User: An isoleucine on one helix of my target, the small subunit of a Bacillota P27 family phage terminase, touches all three CDR loops of my nanobody.

Target: MLTDKKITIRTNKIRNETIEKMRSLGVYREEFAIPIQRYADMRMQYDILCKTWRETGCKVTEKYTNKAGATNVRKAPLYLSMENLRRELIEMENLFGLTPKGLKAIKSKGLEQGKKSALGEALEKLEHKS

Starting nanobody: QVQLQESGGGSVQAGGSLRLSCVASGSTGSILRMDWYRQAPGKQRELVAGIFNNGMIIYGDFVKGRFTISRDNAKNTVYLQMDSLKPEDTAVYYCAAWVAEDDGDLRRYWGHGTQVTVSS

A model of the two together, with the target as the first chain:
Amino acid sequence: MLTDKKITIRTNKIRNETIEKMRSLGVYREEFAIPIQRYADMRMQYDILCKTWRETGCKVTEKYTNKAGATNVRKAPLYLSMENLRRELIEMENLFGLTPKGLKAIKSKGLEQGKKSALGEALEKLEHKS
Amino acid sequence: QVQLQESGGGSVQAGGSLRLSCVASGSTGSILRMDWYRQAPGKQRELVAGIFNNGMIIYGDFVKGRFTISRDNAKNTVYLQMDSLKPEDTAVYYCAAWVAEDDGDLRRYWGHGTQVTVSS
Repeated sequence: MLTDKKITIRTNKIRNETIEKMRSLGVYREEFAIPIQRYADMRMQYDILCKTWRETGCKVTEKYTNKAGATNVRKAPLYLSMENLRRELIEMENLFGLTPKGLKAIKSKGLEQGKKSALGEALEKLEHKS
Repeated sequence: QVQLQESGGGSVQAGGSLRLSCVASGSTGSILRMDWYRQAPGKQRELVAGIFNNGMIIYGDFVKGRFTISRDNAKNTVYLQMDSLKPEDTAVYYCAAWVAEDDGDLRRYWGHGTQVTVSS
């Protein structure tokens, strides 16, 4: 119902860290504020989910017996939840320029502003050499 | 601090149903996820289901669609509906809550457990 101050403190830490990294790469824009907040919320959920997965044995697959009595292998339910959330987080990280692919895409469209990080400069040099 | 109290356990015949409840008290606004675990004699405690404060649900490996977790935020209560019960579902069922602390760390609190016994 209401967002507790303690929960907000944790999500704000993730949000601010994300903004700082984007600013250092020159890719932060105010238009990204709402998606960044959503990213922070989802990353907190992902962190807890990963803790649960490690506690329950790091299972990636499980055996499943269908109605015909045949045993098959499928993704474990907890791992599937982790995989889905991780995929969404990676998509947002690409949009934020926090991956080599995402950063290159932003720079090729001329959307970057401000200073570049050492990583961003190294990635540009690698791309130009190829 | 968060305190958790389970209820609704008991004995039923195979094929029957039970509904467990877990009431949270204390600093409940800091709860990020509430879970049900179970532990049969001689076995390790295992996840049954969990529900995040935003309504996202996770299930453990063995649930096979017979158990449903739900939440009533107004009552700070999480439920576990258990249908088509089998003798292998016999266990102590524990409520747990993941809670955000003042420094941003996450801590998990446990209830005392409620016994579920399924007889043939």

Model: That is target I48, with both chains numbered sequentially. Every structure and outcome here is a prediction, with no measured affinity behind it.

User: Evaluate A100V+R107E in CDR3. A100 rests against target K6 and I7, while R107 has no steady partner.

Model: It probably matches the starting design, which stays the parent. V100 adds target R10, E107 remains unpartnered, and binder R33 stops packing on target T52.

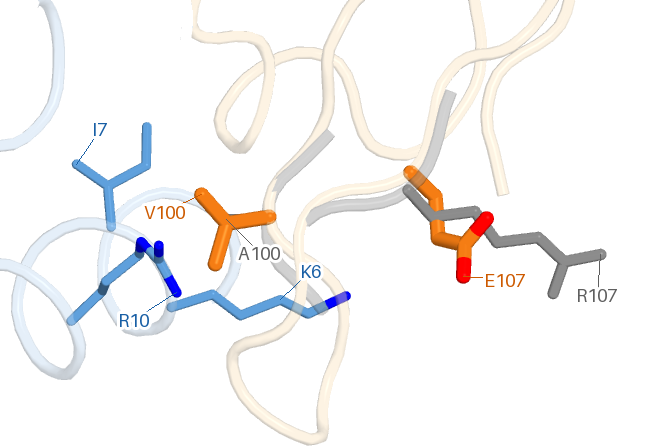
A100V+R107E by target K6, I7 and R10, with old side chains gray, new ones orange and target residues blue. The close-ups each come from a single predicted structure, whose polar contacts are dashed; the text follows the consensus of the predictions, so the two can differ.

User: Does L32G+Y59T improve complementarity? L32 in CDR1 covers target I7, M44 and I48; Y59 in CDR2 grazes P77 and L78.

Model: No, predicted binding worsens sharply, and no reliable pose emerges. Glycine may leave that hydrophobic patch uncovered, though Y59T could contribute.

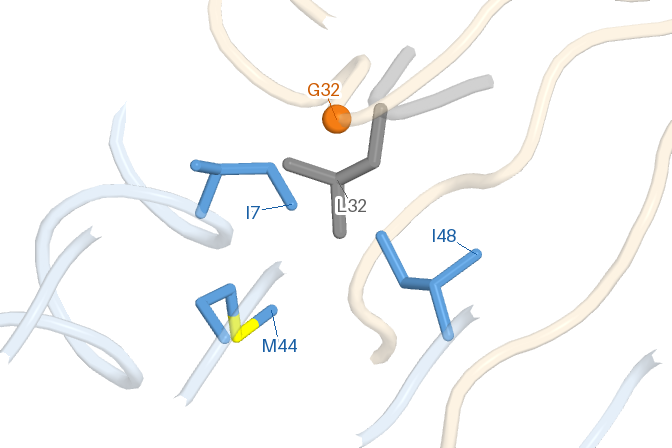
L32G by target I7, M44 and I48.

User: G104 in CDR3 hydrogen-bonds to target R10 through its backbone. After G104Y, is binding more or less avid?

Model: Far less avid, the model suggests, and the placement is uncertain. The loop may need glycine's small size or backbone freedom.

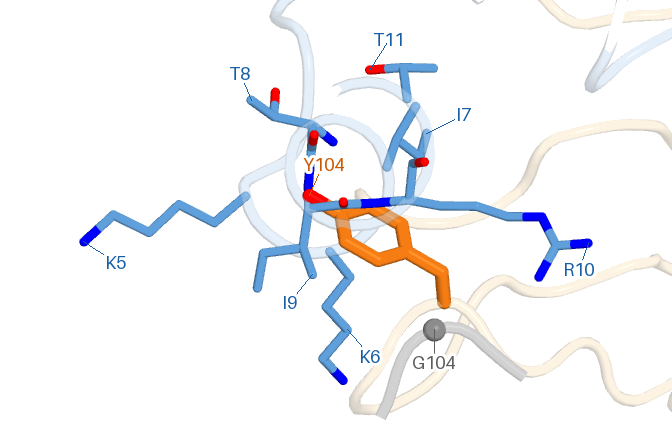
G104Y laid onto the parent's pose, by target K6, I9 and R10.

User: M56 in CDR2 brushes target Q45, L49 and L85. Does M56K reduce affinity?

Model: Yes, predicted affinity decreases, without a dependable pose. A charge may sit poorly beside those two leucines.

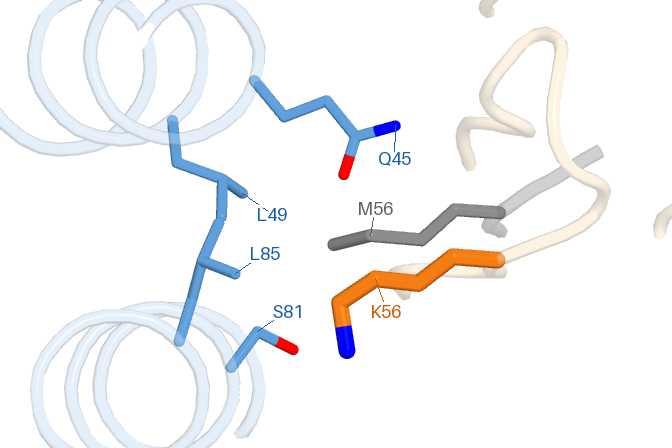
M56K by target Q45, L49 and L85.

User: Where does M56G+D102T land? Besides M56's light contacts, it affects the salt bridge from D102 in CDR3 to target K6.

Model: Far below the parent, with no trustworthy pose. Losing methionine's bulk or the charge pair could each matter.

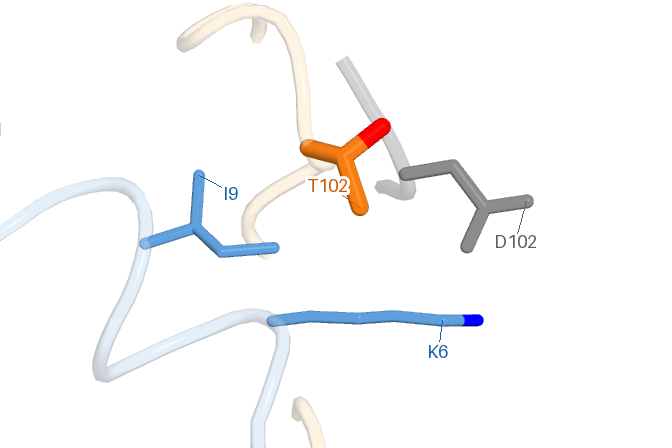
D102T laid onto the parent's pose, by target K6 and I9.

User: Evaluate L106F. This CDR3 leucine lies against target R10 and I48.

Model: It probably outperforms the parent, and replaces it. F106 keeps both contacts and reaches target M44, so the ring likely fills the patch better. Binder L32 lets go of target I7, and binder F52 of I48.

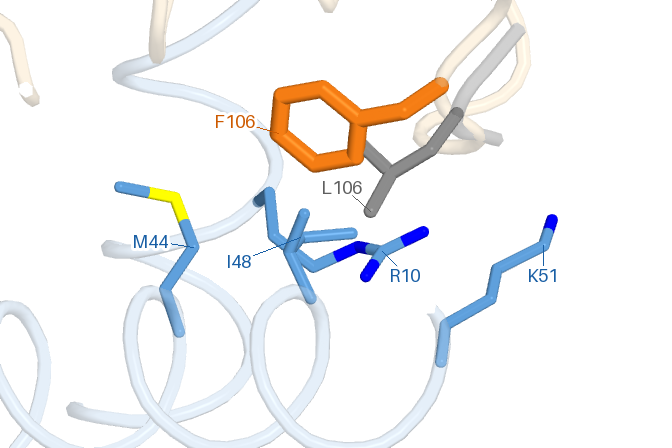
L106F by target R10, M44, I48 and K51.

User: Does L32G+D105Q improve the fit? L32 now covers target M44 and I48, and D105 in CDR3 forms a salt bridge with R10.

Model: No, predicted binding is much worse, and the pose is unresolved. Both designs with G32 fare badly, which points to lost packing, but neither isolates it.

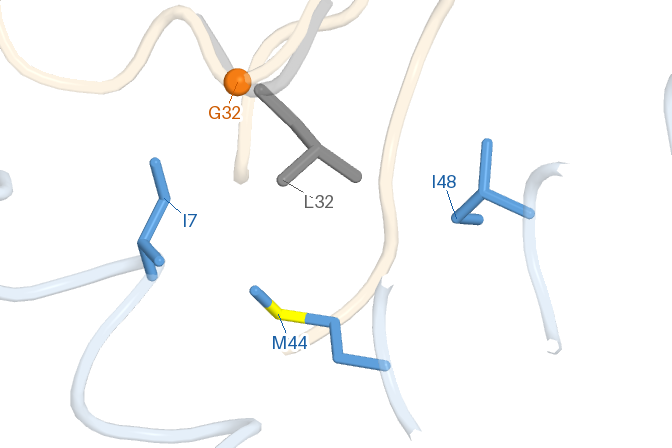
L32G laid onto the parent's pose, by target I7, M44 and I48.

User: Is binding more or less avid after L32F+M56T? L32 has those same partners, and M56 now leans on target L85.

Model: Much less avid, by prediction, with no settled pose. A ring may crowd position 32, or threonine may fall short of L85.

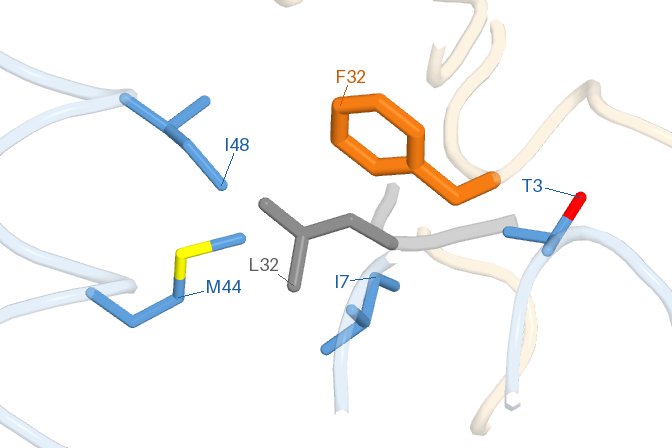
L32F by target I7, M44 and I48.

User: Does N54D+Y59F reduce affinity? In CDR2, N54 hydrogen-bonds to target Q45, and Y59 skims P77 and L78.

Model: No, predicted affinity increases, making this the parent. D54 keeps the hydrogen bond, F59 still only skims, and binder G104 loses its bond to target R10. These contacts don't explain the gain or show which mutation supplies it.

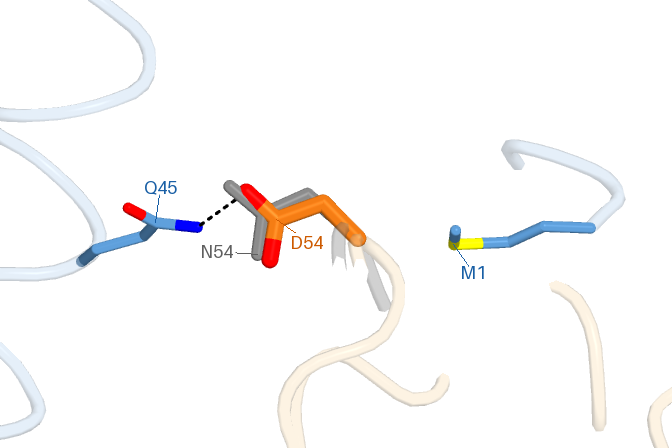
N54D by target M1 and Q45.

User: Where does R33H+F59I land? R33 in CDR1 packs against and hydrogen-bonds to target T52; F59 lightly touches P77 and L78.

Model: Far below the parent. H33 shifts to target I48, and I59 grazes only P77. Binder W98 takes up the T52 bond and Y37 meets target T56, but binder I58 loses L78 and D61 loses its salt bridge to target K59. Either mutation could be responsible.

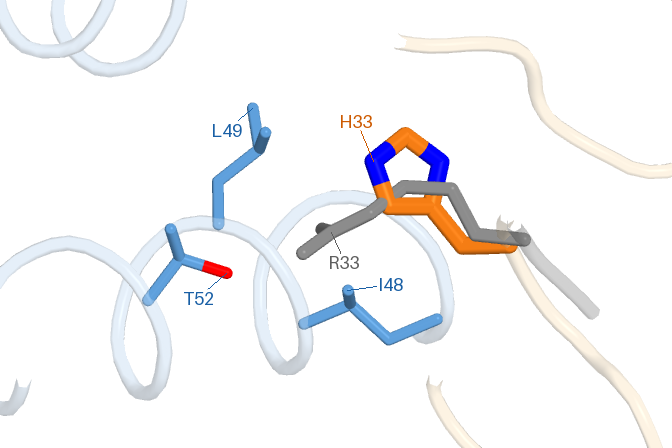
R33H by target I48, L49 and T52.

User: Evaluate M56L+F106M. M56 contacts target L85, and F106 spans R10, M44 and I48.

Model: It probably underperforms by a wide margin, and yields no convincing pose. Both replacements are hydrophobic, so shape may matter at one or both positions.

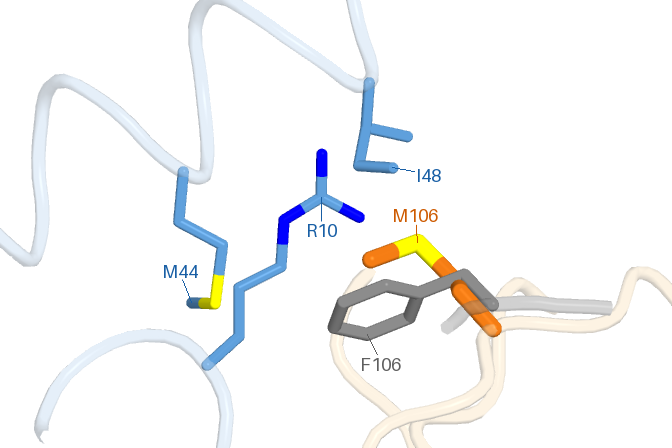
F106M laid onto the parent's pose, by target R10, M44 and I48.

User: N53 in CDR2 hardly reaches target I7. Does N53R improve complementarity?

Model: No, predicted binding worsens. R53 and binder L32 both pack on I7, and F106 gains target K51, but M56 leaves L85. The long side chain may nudge CDR2 out of place.

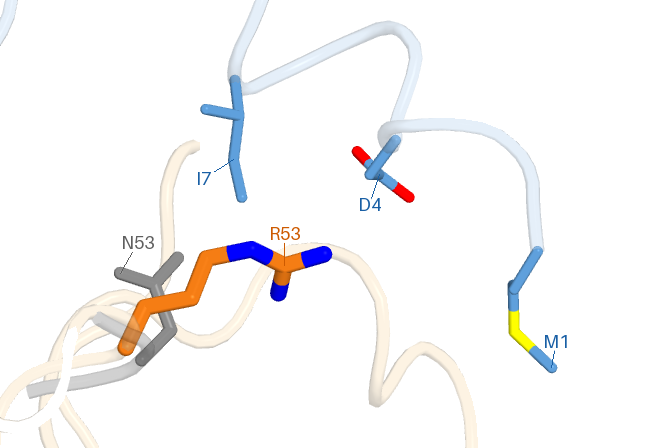
N53R by target M1, D4 and I7.

User: W98 in CDR3 lies across target I48 and K51. Is binding more or less avid after W98I?

Model: Far less avid, the prediction says, with no clear pose. Isoleucine probably cannot cover the surface that the broad indole does.

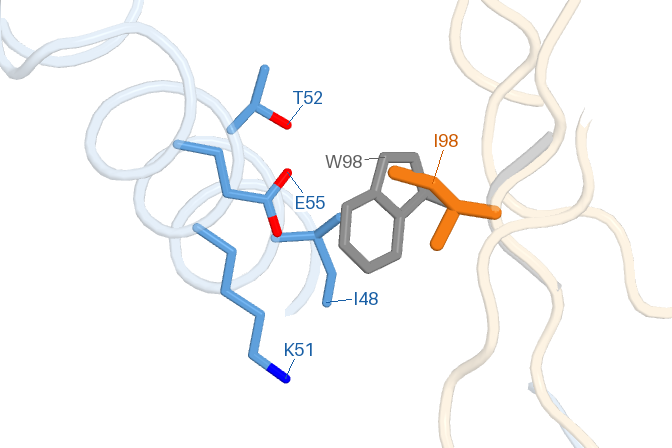
W98I laid onto the parent's pose, by target I48, K51, T52 and E55.

User: Does R33F+D102Q reduce affinity? R33 bonds to target T52, and D102 pairs with K6.

Model: No, predicted affinity increases, and this becomes the parent. F33 packs on target I48 and Q102 on K6. Binder F52 regains I48, W98 bonds to T52 and Y37 meets T56, while I58 loses L78. More aromatic cover on I48 may help, but histidine made similar contacts, and neither mutation appears alone.

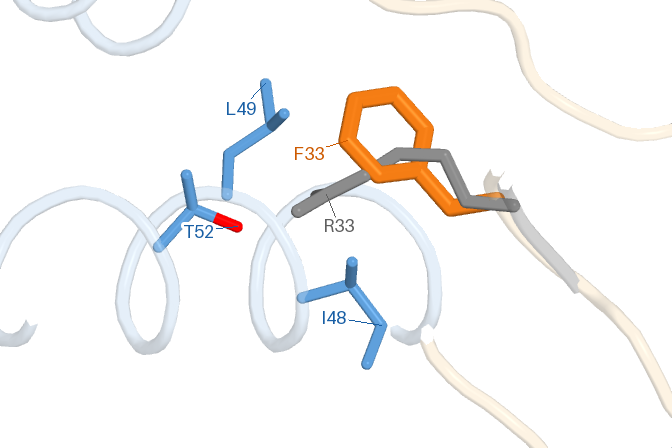
R33F by target I48, L49 and T52.

User: Where does the reversion F106L land? F106 still spans target R10, M44 and I48.

Model: Below the parent. L106 holds R10 and I48 but trades M44 for K51, and binder Q102 loses target K6. This again suggests that the ring's reach to M44 matters.

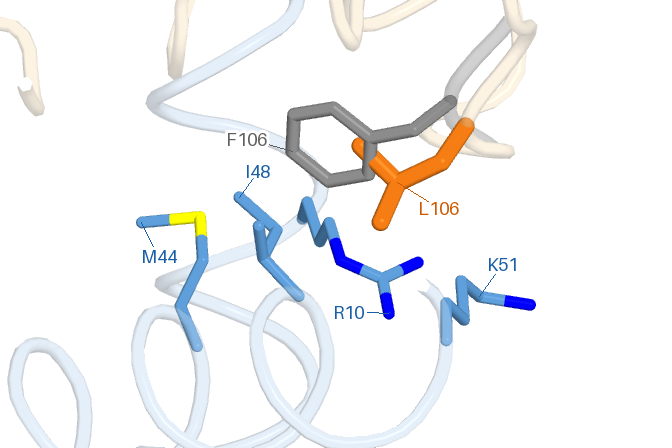
F106L by target R10, M44, I48 and K51.

User: Evaluate G104Y+F106L. G104 again has its backbone bond to target R10, and F106 has the same three partners.

Model: It probably underperforms by far. Y104 keeps the bond and packs on target I9, but L106 touches only K51 and binder A100 loses I7. The drop exceeds that of F106L alone, suggesting that tyrosine displaces the loop.

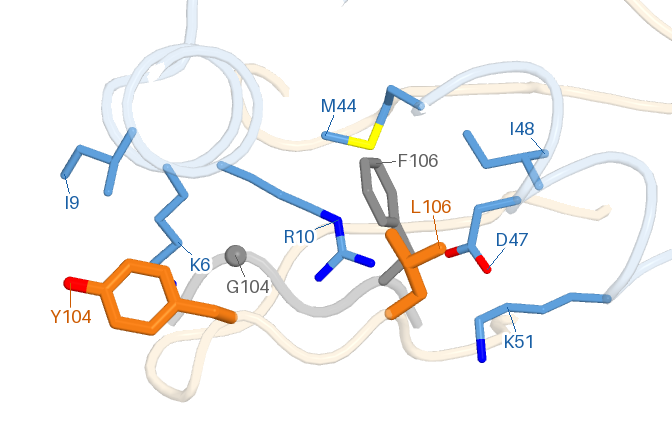
G104Y+F106L by target I9, R10, M44, I48 and K51.

User: Does N53R+G104Y improve the fit? N53 grazes target I7, and G104 bonds to R10.

Model: No, predicted binding is much worse. R53 packs on target M1 and I7 and bonds to the L2 backbone. Y104 keeps its bond and packs on I9 and R10, yet binder A100 again loses I7. The new contacts apparently cannot offset a disturbed CDR3.

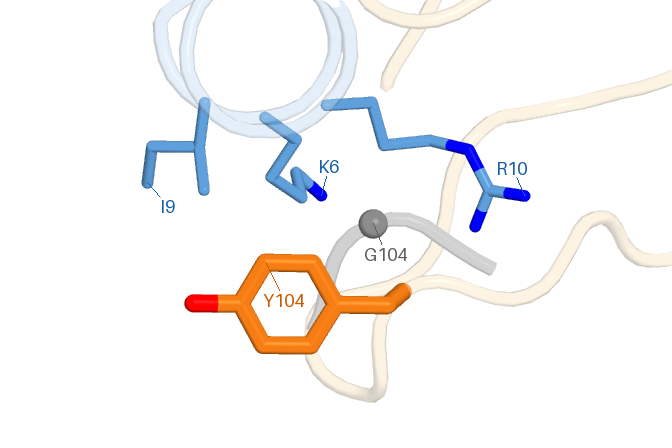
G104Y by target K6, I9 and R10.

User: Which design is best overall, and what does this target want?

Model: The best carries R33F+N54D+Y59F+D102Q+L106F. It is predicted to bind far better than the start, with a confidently modelled interface.

Final nanobody: QVQLQESGGGSVQAGGSLRLSCVASGSTGSILFMDWYRQAPGKQRELVAGIFNDGMIIFGDFVKGRFTISRDNAKNTVYLQMDSLKPEDTAVYYCAAWVAEQDGDFRRYWGHGTQVTVSS

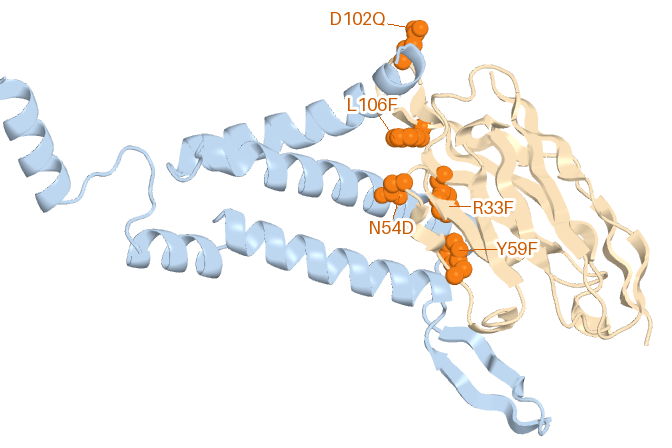
The final complex, target pale blue and binder pale orange, with changed side chains as orange spheres.

The predictions favor hydrophobic, mostly aromatic cover around target I48, supplied by binder L32, F33, F52, W98 and F106. The clearest evidence is for tryptophan over isoleucine at 98, and for phenylalanine over leucine at 106, where it also reaches target M44.

Polar contacts ring that core: binder D54 with target Q45, W98 with T52, R108 with E55, and the G104 backbone with R10. The salt bridge to target K6 appears dispensable.

The predictions favor keeping binder G104 and M56, and probably L32, though it only changes alongside other mutations. They disfavor tyrosine at 104, lysine at 56 and arginine at 53, even where these side chains add contacts.